Mutating a minibinder against an AraC family ligand-binding domain

The target, from a Bacillota protein containing an AraC family ligand-binding domain: MEDAYVLQLRNRNFSDFYLCFCGYAKCEPLHNFGPAVRPNYLIHLILEGKGKYIVDNNRYELEAGQGFLIEPEIQTFYEADKENPWTYLWIGFAGTRAKEYLEEIGLGNGRKTFCCSHLPELKLMLVNILKRNTYSLENEFLRQSFLYSLVP

The starting binder, 63 residues long: QELSAEELAEELAEEYGSKDTKVFVFDVDKDDPEGSAYDVGSDEELSDEEVRKLFLEELKNIE

Co-folded model of the target and the binder:
């Protein structure tokens, strides 16, 4: 991973749908992660470049403008392209209603990848959230608002 | 998964080992409002405030 910016979010006011962490990474060629499982949901939004994502014995070739979903306790692997490695946003979240909300937008239940037409707007929102790298109630509400923006 | 920000920053930097690698990690905690800030890629140890200032300049590169 060539550059990485990460907010780790601990102790929060929400239990039904909340961010666990979020960040930005500009990956080196062939940077990979996995096979691994996680206790949370994780969405990657591809800003530039390309790579591959493997889940449930399916291989997905993905590029800028697309995203992929990692679900709790499901084994996954992903790897940046050798010649045009991806840059992505990554958003970790959890909560008792997270599965329900993902299903409302057609994710989960076998659909692990998607196209994101609002990606430039989501990038700007996440950059603003990275700037707000301390705790305040205002910052928590702004992060929650960003999380809800992933649903529509 | 329960790595501190410092541990995560070092793990990311060790994994990639490039002298041009820039890693910034922030702990944001409702029960510790000051939190903590860490960077890897500088030859000197920076205070949390210095890390936050450096990060804001770095963010201008990705808009």
């Amino acid at each position: 991973m060539e550059d990485a910016y990460v907010l780790q979010l601990r102790n929060r006011n929400f239990s039904d749908f909340y961010l666990c962490f979020c960040g930005y990474a500009k990956c080196e060629p062939l940077h990979n992660f996995g096979p691994a499982v996680r206790p949370n949901y994780l969405i990657h939004l591809i800003l530039e470049g390309k790579g591959k994502y493997i889940v449930d014995n399916n291989r997905y070739e993905l590029e800028a403008g697309q995203g992929f979903l990692i679900e709790p306790e499901i084994q996954t692997f992903y790897e940046a392209d050798k010649e045009n490695p991806w840059t992505y946003l990554w958003i970790g979240f959890a909560g008792t209603r997270a599965k329900e909300y993902l299903e409302e937008i057609g994710l989960g239940n076998g659909r692990k990848t998607f196209c994101c037409s609002h990606l430039p707007e989501l990038k700007l929102m996440l950059v603003n959230i990275l700037k707000r790298n301390t705790y305040s109630l205002e910052n928590e509400f702004l992060r929650q608002s960003f999380l809800y923006s992933l649903v529509p | 998964q329960e790595l501190s920000a410092e541990e995560l920053a070092e793990e990311l930097a060790e994994e990639y080992g490039s002298k041009d690698t820039k890693v910034f990690v922030f702990d944001v905690d409702k029960d510790d409002p000051e939190g903590s800030a860490y960077d890897v890629g500088s030859d000197e140890e920076l205070s949390d405030e210095e890390v936050r200032k450096l990060f804001l300049e770095e963010l201008k590169n990705i808009e």

The site centres on the target's N-terminal strand, A4 to R10, which pairs with the binder's first strand. The binder's second helix lies against target Y5 and the region from K123 to N133, while its first helix reaches target H31. All structures and outcomes here are computed predictions, and nothing has been measured. Mutations are always in the binder, and each variant is built on and compared with the incumbent, the best design so far.

We begin with F26→D, K30→P, L56→R and L59→E. Binder F26 touches target L7 and N133, K30 makes backbone hydrogen bonds to target R10 and N11, and the leucines together cover target Y5, L130 and K131. So here's the deal with this variant: it is predicted to bind far worse. No reliable complex emerges. Charging three hydrophobic contacts and removing a backbone NH could each hurt, but their effects can't be separated.

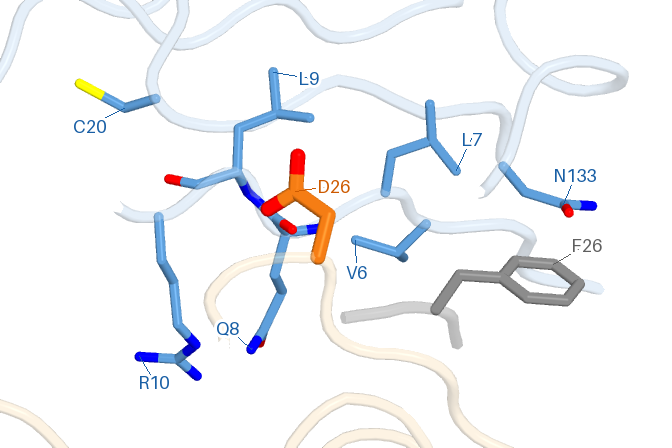
F26→D overlaid on the earlier pose near target L7 and N133, with the old side chain gray, the new one orange and target residues blue. Each close-up shows one of several predicted models, with close polar atoms joined by dashes; the text follows the consensus of the predictions, so the two can differ.

R52→H and L56→V change the second helix, where R52 hydrogen-bonds to target N133 and L56 rests on target K131. What the pair produces is weaker predicted binding. The binder's placement is uncertain, though shorter side chains may simply fail to reach those partners.

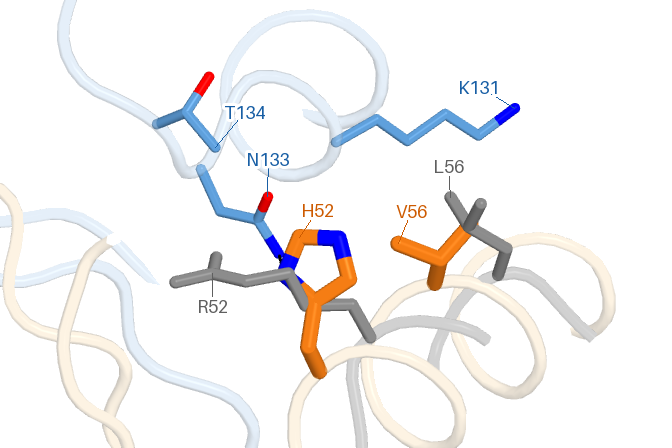
R52→H and L56→V near target K131, N133 and T134.

S4→Q alters a residue that grazes target Q8 and R10, and F26→W enlarges the ring against target L7 and N133. The binder with both is a comparable hit to the incumbent in the prediction, and isn't kept. W26 preserves the strand pairing and adds a hydrogen bond to the target's N133 backbone, but binder V28 loses its contacts with target L9 and R10, which may cancel the gain.

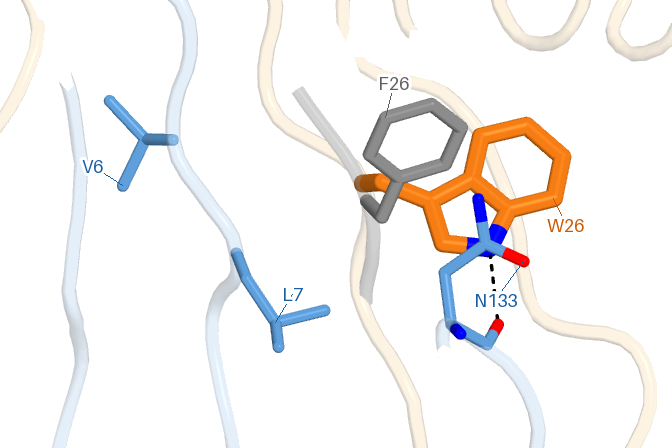
F26→W beside target V6, L7 and N133.

Next come A5→D and Y16→R. Binder A5 only brushes target Q8 and R10, whereas Y16 touches target M1 and hydrogen-bonds to target H31. In this variant, the modelled interaction is weakened. There is no dependable pose to inspect; losing the aromatic ring is one possible cause.

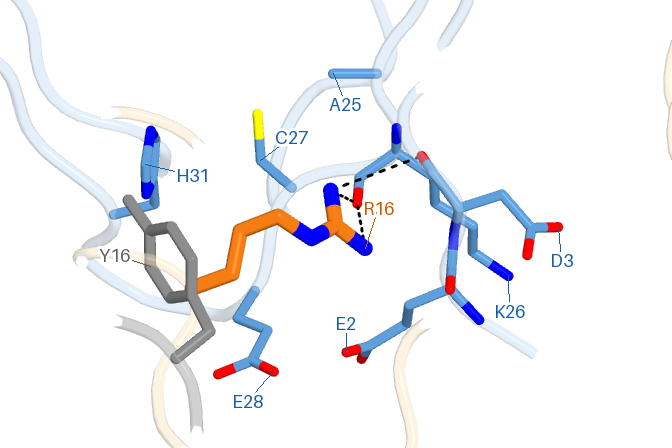
Y16→R near target E2, D3, E28 and H31.

Q1→N and E63→Q change the chain ends, where Q1 lies against target P39 and E63 skims target V127. The deal here is that the variant is predicted to bind worse. N1 holds no lasting contact, Q63 just reaches target K123, and binder V25 comes off target V6. Those small packing losses may add up.

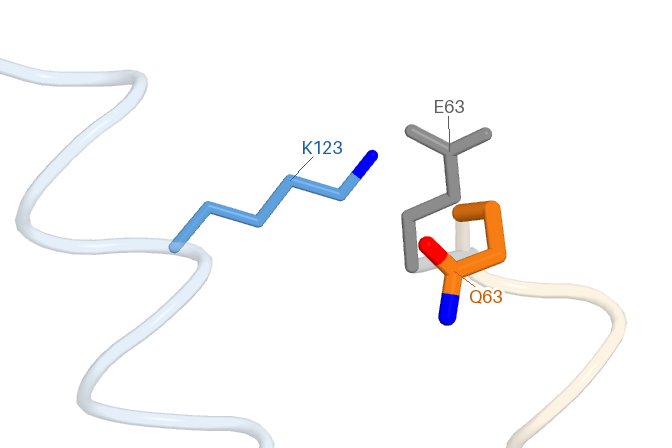
E63→Q with target K123.

D20→V and K22→I sit at the entry to the binder's first strand. D20 hardly meets target E2, but K22 hydrogen-bonds through its backbone to target E2, D3 and A4. What these mutations produce is weaker computed binding. V20 has no stable partner and I22 only grazes target A4, suggesting that this end of the strand pairing frays.

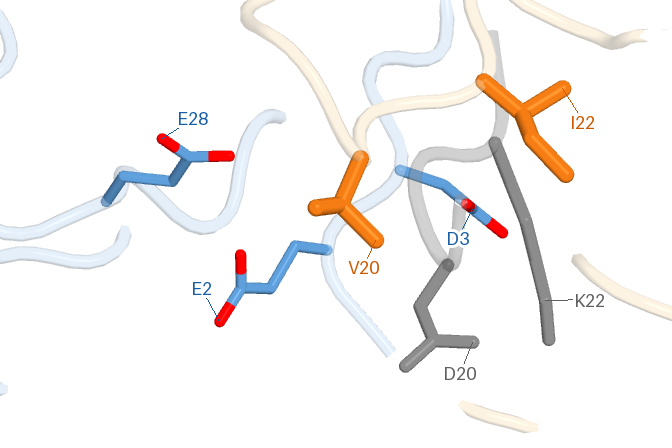
K22→I and D20→V near target E2, D3 and E28.

D20→V returns with T21→N, F24→S and E58→M. Binder T21 touches target E2, F24 pairs with target A4 and V6, and both F24 and E58 lean on target Y5, with E58 also hydrogen-bonding to it. This binder is predicted to be a far weaker hit than the incumbent. It can't be placed reliably, and stripping the packing around target Y5 is a plausible reason.

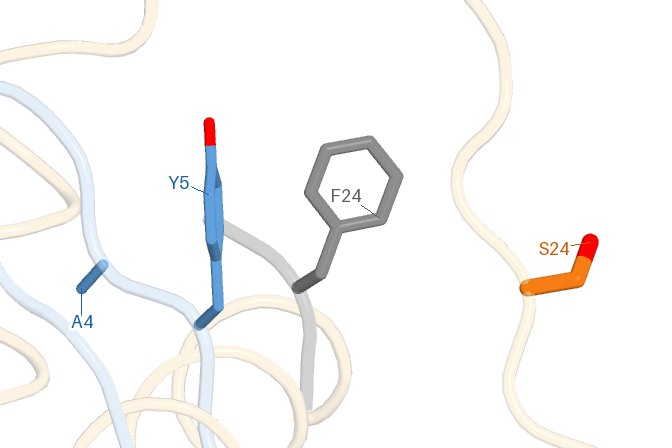
F24→S overlaid on the earlier pose beside target A4 and Y5.

Y16→L and K22→H replace the ring on target M1 and H31 and the lysine paired with target E2 and A4. The predicted interaction is weakened. H22 retains that pairing but not the bond to target D3, while L16 touches target H31 without hydrogen-bonding. These losses may contribute, as may binder E58 now sitting near the like charge of target D3.

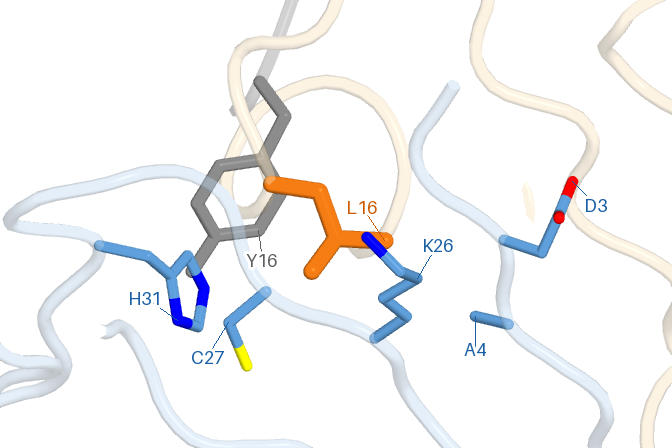
Y16→L near target D3, A4 and H31, with the old binder overlaid on the new pose.

L8→I and D27→S both change neighbours of target Q8, and D27 also forms a salt bridge with target R10. Here's the deal with this pair: the binder is expected to bind about the same, so the incumbent stays. I8 still touches target Q8 and S27 still hydrogen-bonds to it, suggesting that the salt bridge is dispensable.

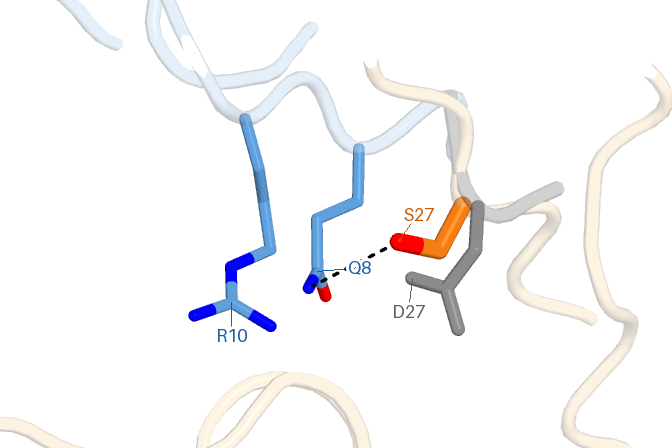
D27→S with target Q8 and R10.

Now take Q1→A, Y16→R, F24→V and F26→Q. Binder Q1 and Y16 touch target P39 and H31 respectively, and the phenylalanines cover target Y5, L7 and N133. What this set produces is far weaker predicted binding. No trustworthy pose remains, perhaps because three aromatic contacts disappear together.

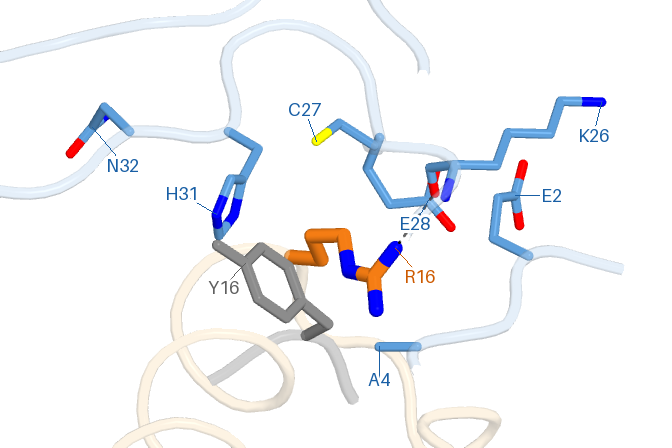
Y16→R near target E2, E28, H31 and N32.

Another variant combines A5→S, Y16→M, F26→P and D29→S. Binder A5 is marginal, Y16 meets target H31, F26 pairs with target V6 and Q8, and D29 hydrogen-bonds to target N11. The resulting binder is a much weaker computed hit than the incumbent. Its pose is unresolved, but proline lacks the NH that strand pairing needs, making P26 a natural suspect.

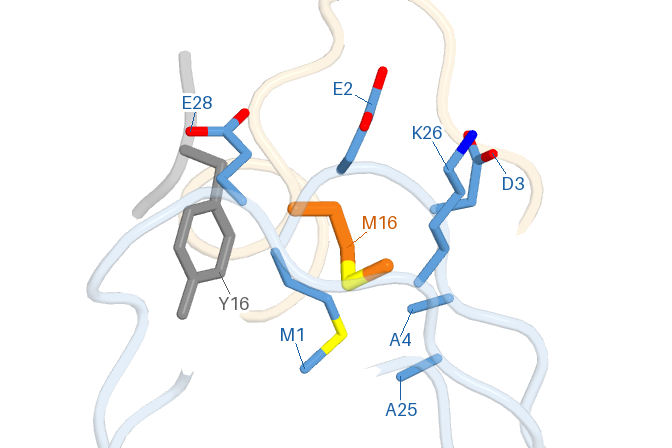
Y16→M overlaid on the earlier pose near target M1, E2 and E28.

L12→I, F26→I, K30→E and E63→Q arrive together. Binder L12 and E63 make only glancing contacts, F26 lies on target L7 and N133, and K30 contacts target R10 through N13 and Y135. In this variant the predicted interaction is strengthened, and it becomes the incumbent. I12 settles on target V6, I26 keeps the phenylalanine's contacts, and E30 hydrogen-bonds to target N13, though it sits near the like-charged target E140. Binder D29 and D31 both gain salt bridges to target R12. Better helix packing and an acidic loop around that arginine could explain the gain, but no single mutation can be credited.

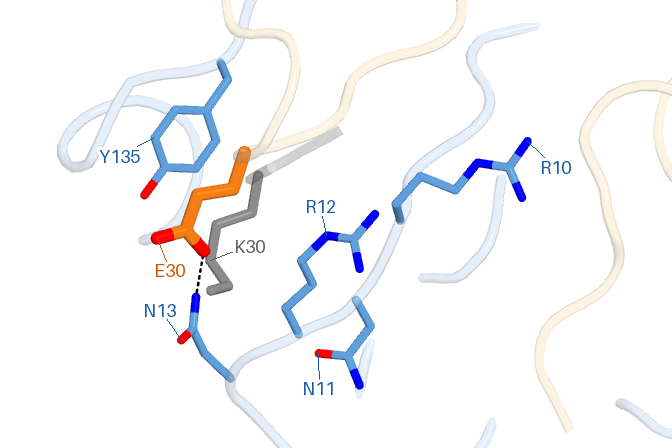
K30→E among target R10, N11, R12, N13 and Y135.

On this background, E15→D and F55→V shorten two side chains. Binder E15 now forms a salt bridge with target R38 and contacts target H31, F33 and Y78, while F55 covers target Y5, V6 and L130. The deal with this variant is that it binds worse in the prediction. D15 has no persistent contact and V55 retains only target Y5, so both seem too short.

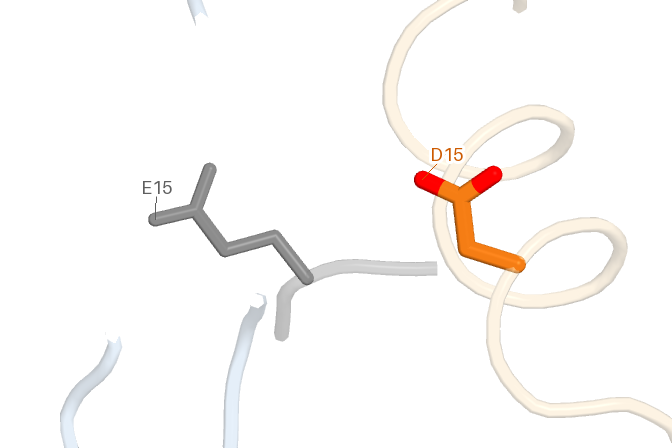
E15→D with the old binder overlaid on the new pose and no target residue close enough to draw.

F24→T, V28→K, L59→A and I62→Q all replace hydrophobic residues. Binder F24 touches target Y5, V28 nestles among target L7, L9 and N133 to Y135, and L59 and I62 line the target helix around V127. What they produce is much weaker modelled binding. No convincing complex forms, probably because so much nonpolar packing is removed.

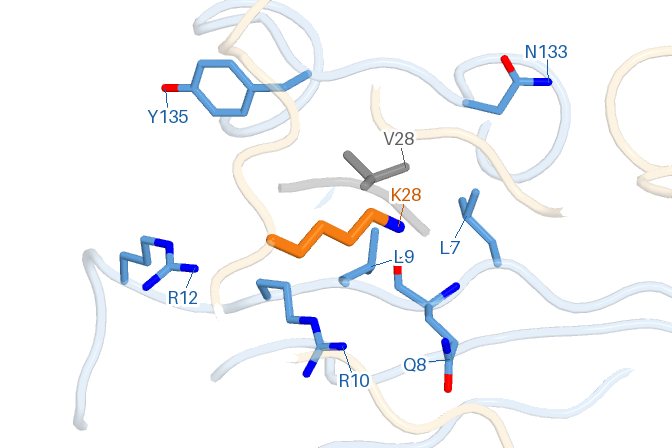
V28→K overlaid on the earlier pose among target L7, L9, N133 and Y135.

E15→D appears again, now with E58→F, changing the glutamate that reaches target R38 and Y78 and the one resting on target Y5 and Y24. This binder is a far weaker predicted hit than the incumbent. Its placement is uncertain. D15 may again fall short, and a rigid ring at 58 may fit poorly against the tyrosines.

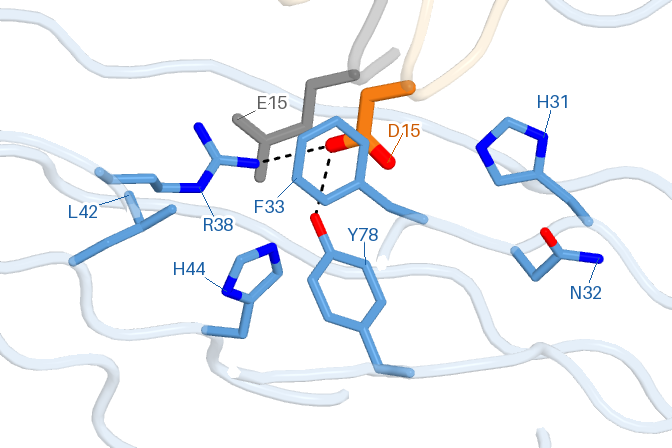
E15→D with target H31, F33, R38 and Y78.

D27→T and V28→Y change the strand's salt bridge to target R10 and the valine among target L7, L9 and Y135. The computed interaction is greatly weakened. Yet Y28 keeps the valine's contacts and adds a hydrogen bond to target R143, while T27 touches target Q8. The cost may lie in the adjoining binder loop, which loses both salt bridges to target R12 and its hydrogen bond to target N13, possibly to accommodate the ring.

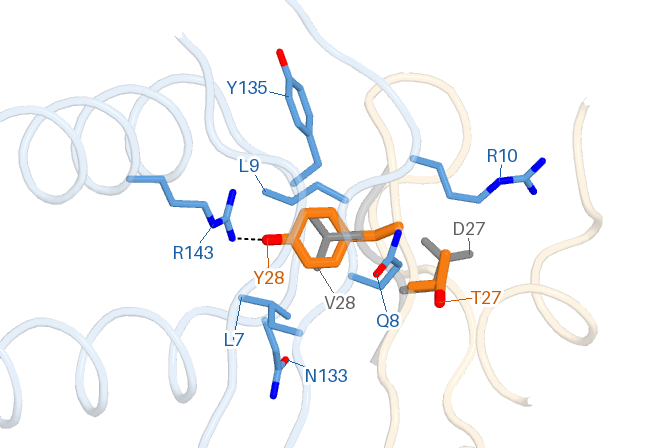
V28→Y and D27→T near target L7, Q8, L9, Y135 and R143.

L3→T and K22→Y affect residues that bond through their backbones, L3 to target R10 and K22 to target D3 and A4. So here's the deal: this variant is expected to bind worse. T3 keeps its bond, and Y22 pairs with target E2 and A4 and touches target M1. Binder E15 loses a bond to target H31, but the contacts offer no clear explanation.

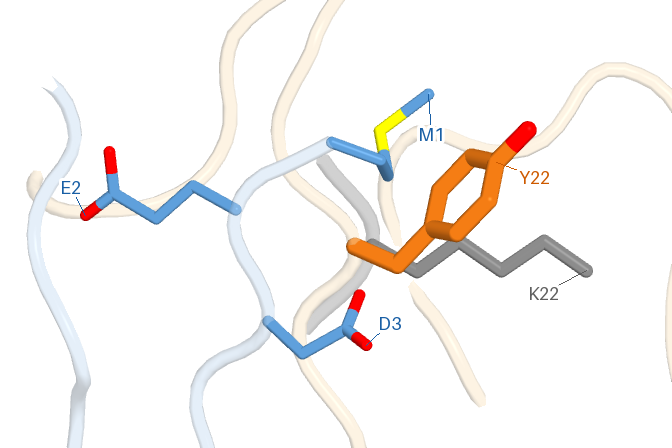
K22→Y beside target M1, E2 and D3.

T21→S trims a loop residue lying against target E2 and E28, and D39→L changes a second-strand residue with no regular target contact. What the pair produces is tighter predicted binding, and it becomes the incumbent. S21 only brushes the target and L39 still has no partner there. Elsewhere, the backbones of binder A5 and A9 gain hydrogen bonds to target Q8 and I12 reaches target F21, while D27 loses its salt bridge and V28 some packing. The first helix may seat better, but the mutated residues' own contacts don't explain why.

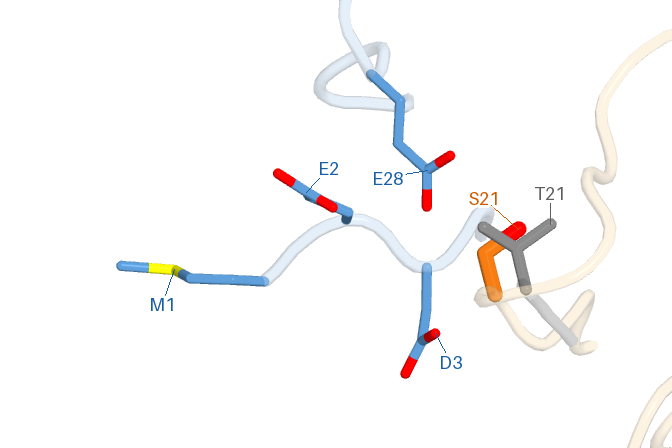
T21→S near target M1, E2, D3 and E28.

K19→P alters a loop residue with no settled target contact, and D27→A removes a side chain now hydrogen-bonded to target Q8. The binder with both is a weaker predicted hit than the incumbent. A27 scarcely reaches target Q8 and binder D31 loses packing on target R12, although binder P33 gains a backbone bond to target Y135. Since the serine variant kept the Q8 bond and held level, losing it may matter, but the proline could also be responsible.

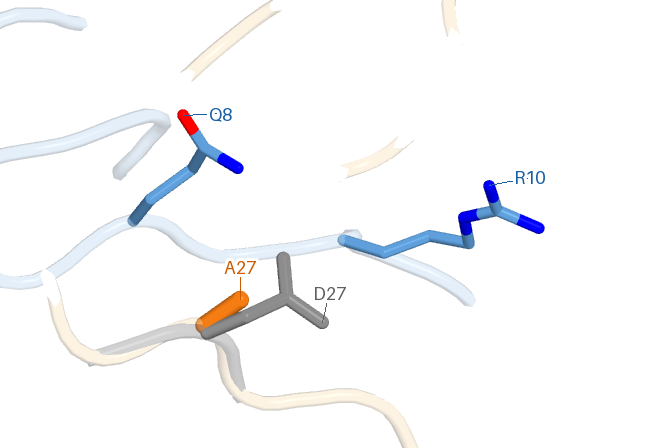
D27→A with target Q8 and R10.

The best design overall carries L12→I, T21→S, F26→I, K30→E, D39→L and E63→Q. It is predicted to bind far better than the start, with a confidently modelled interface.

Its sequence: QELSAEELAEEIAEEYGSKDSKVFVIDVDEDDPEGSAYLVGSDEELSDEEVRKLFLEELKNIQ

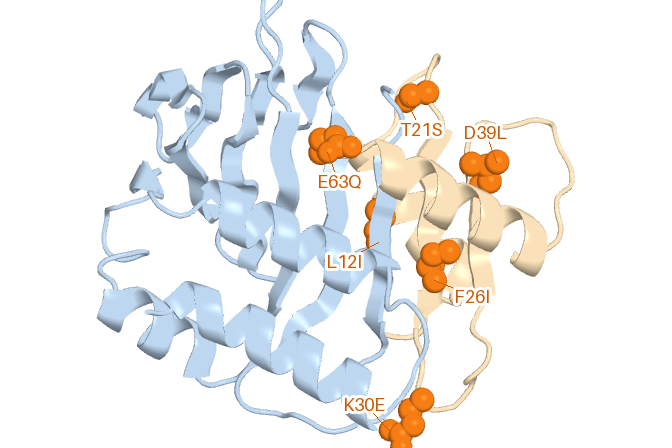
The whole final complex, with the target pale blue, the binder pale orange and side chains that differ from the start as orange spheres.

What the predictions favor against this target is a binder strand, positions 22 to 28, paired with target A4 to R10 and backed by hydrophobic side chains. That means phenylalanine at 24, isoleucine or an aromatic at 26, and a compact valine at 28. Lysine is the best-supported choice at 22, and 27 suits a small side chain that hydrogen-bonds to target Q8. Beyond the strand, they favor an acidic loop at 29 to 31 facing target R12 and N13.

The helices complete the predicted interface. Binder I12 covers target V6 and F21, E15 has the length to reach target R38 and Y78, and Y16 ends up against target H44, Y88 and W90. Binder R52 hydrogen-bonds to target N133, while F55, L56, L59 and I62 supply large nonpolar surfaces for target Y5, Y24, L130 and K131. Every variant changes several residues, so these preferences are inferences. With that caveat, the predictions favor avoiding proline in the paired strand, polar or charged replacements at its hydrophobic positions, a bulky ring at 28, and shorter side chains at 15, 52 and 55.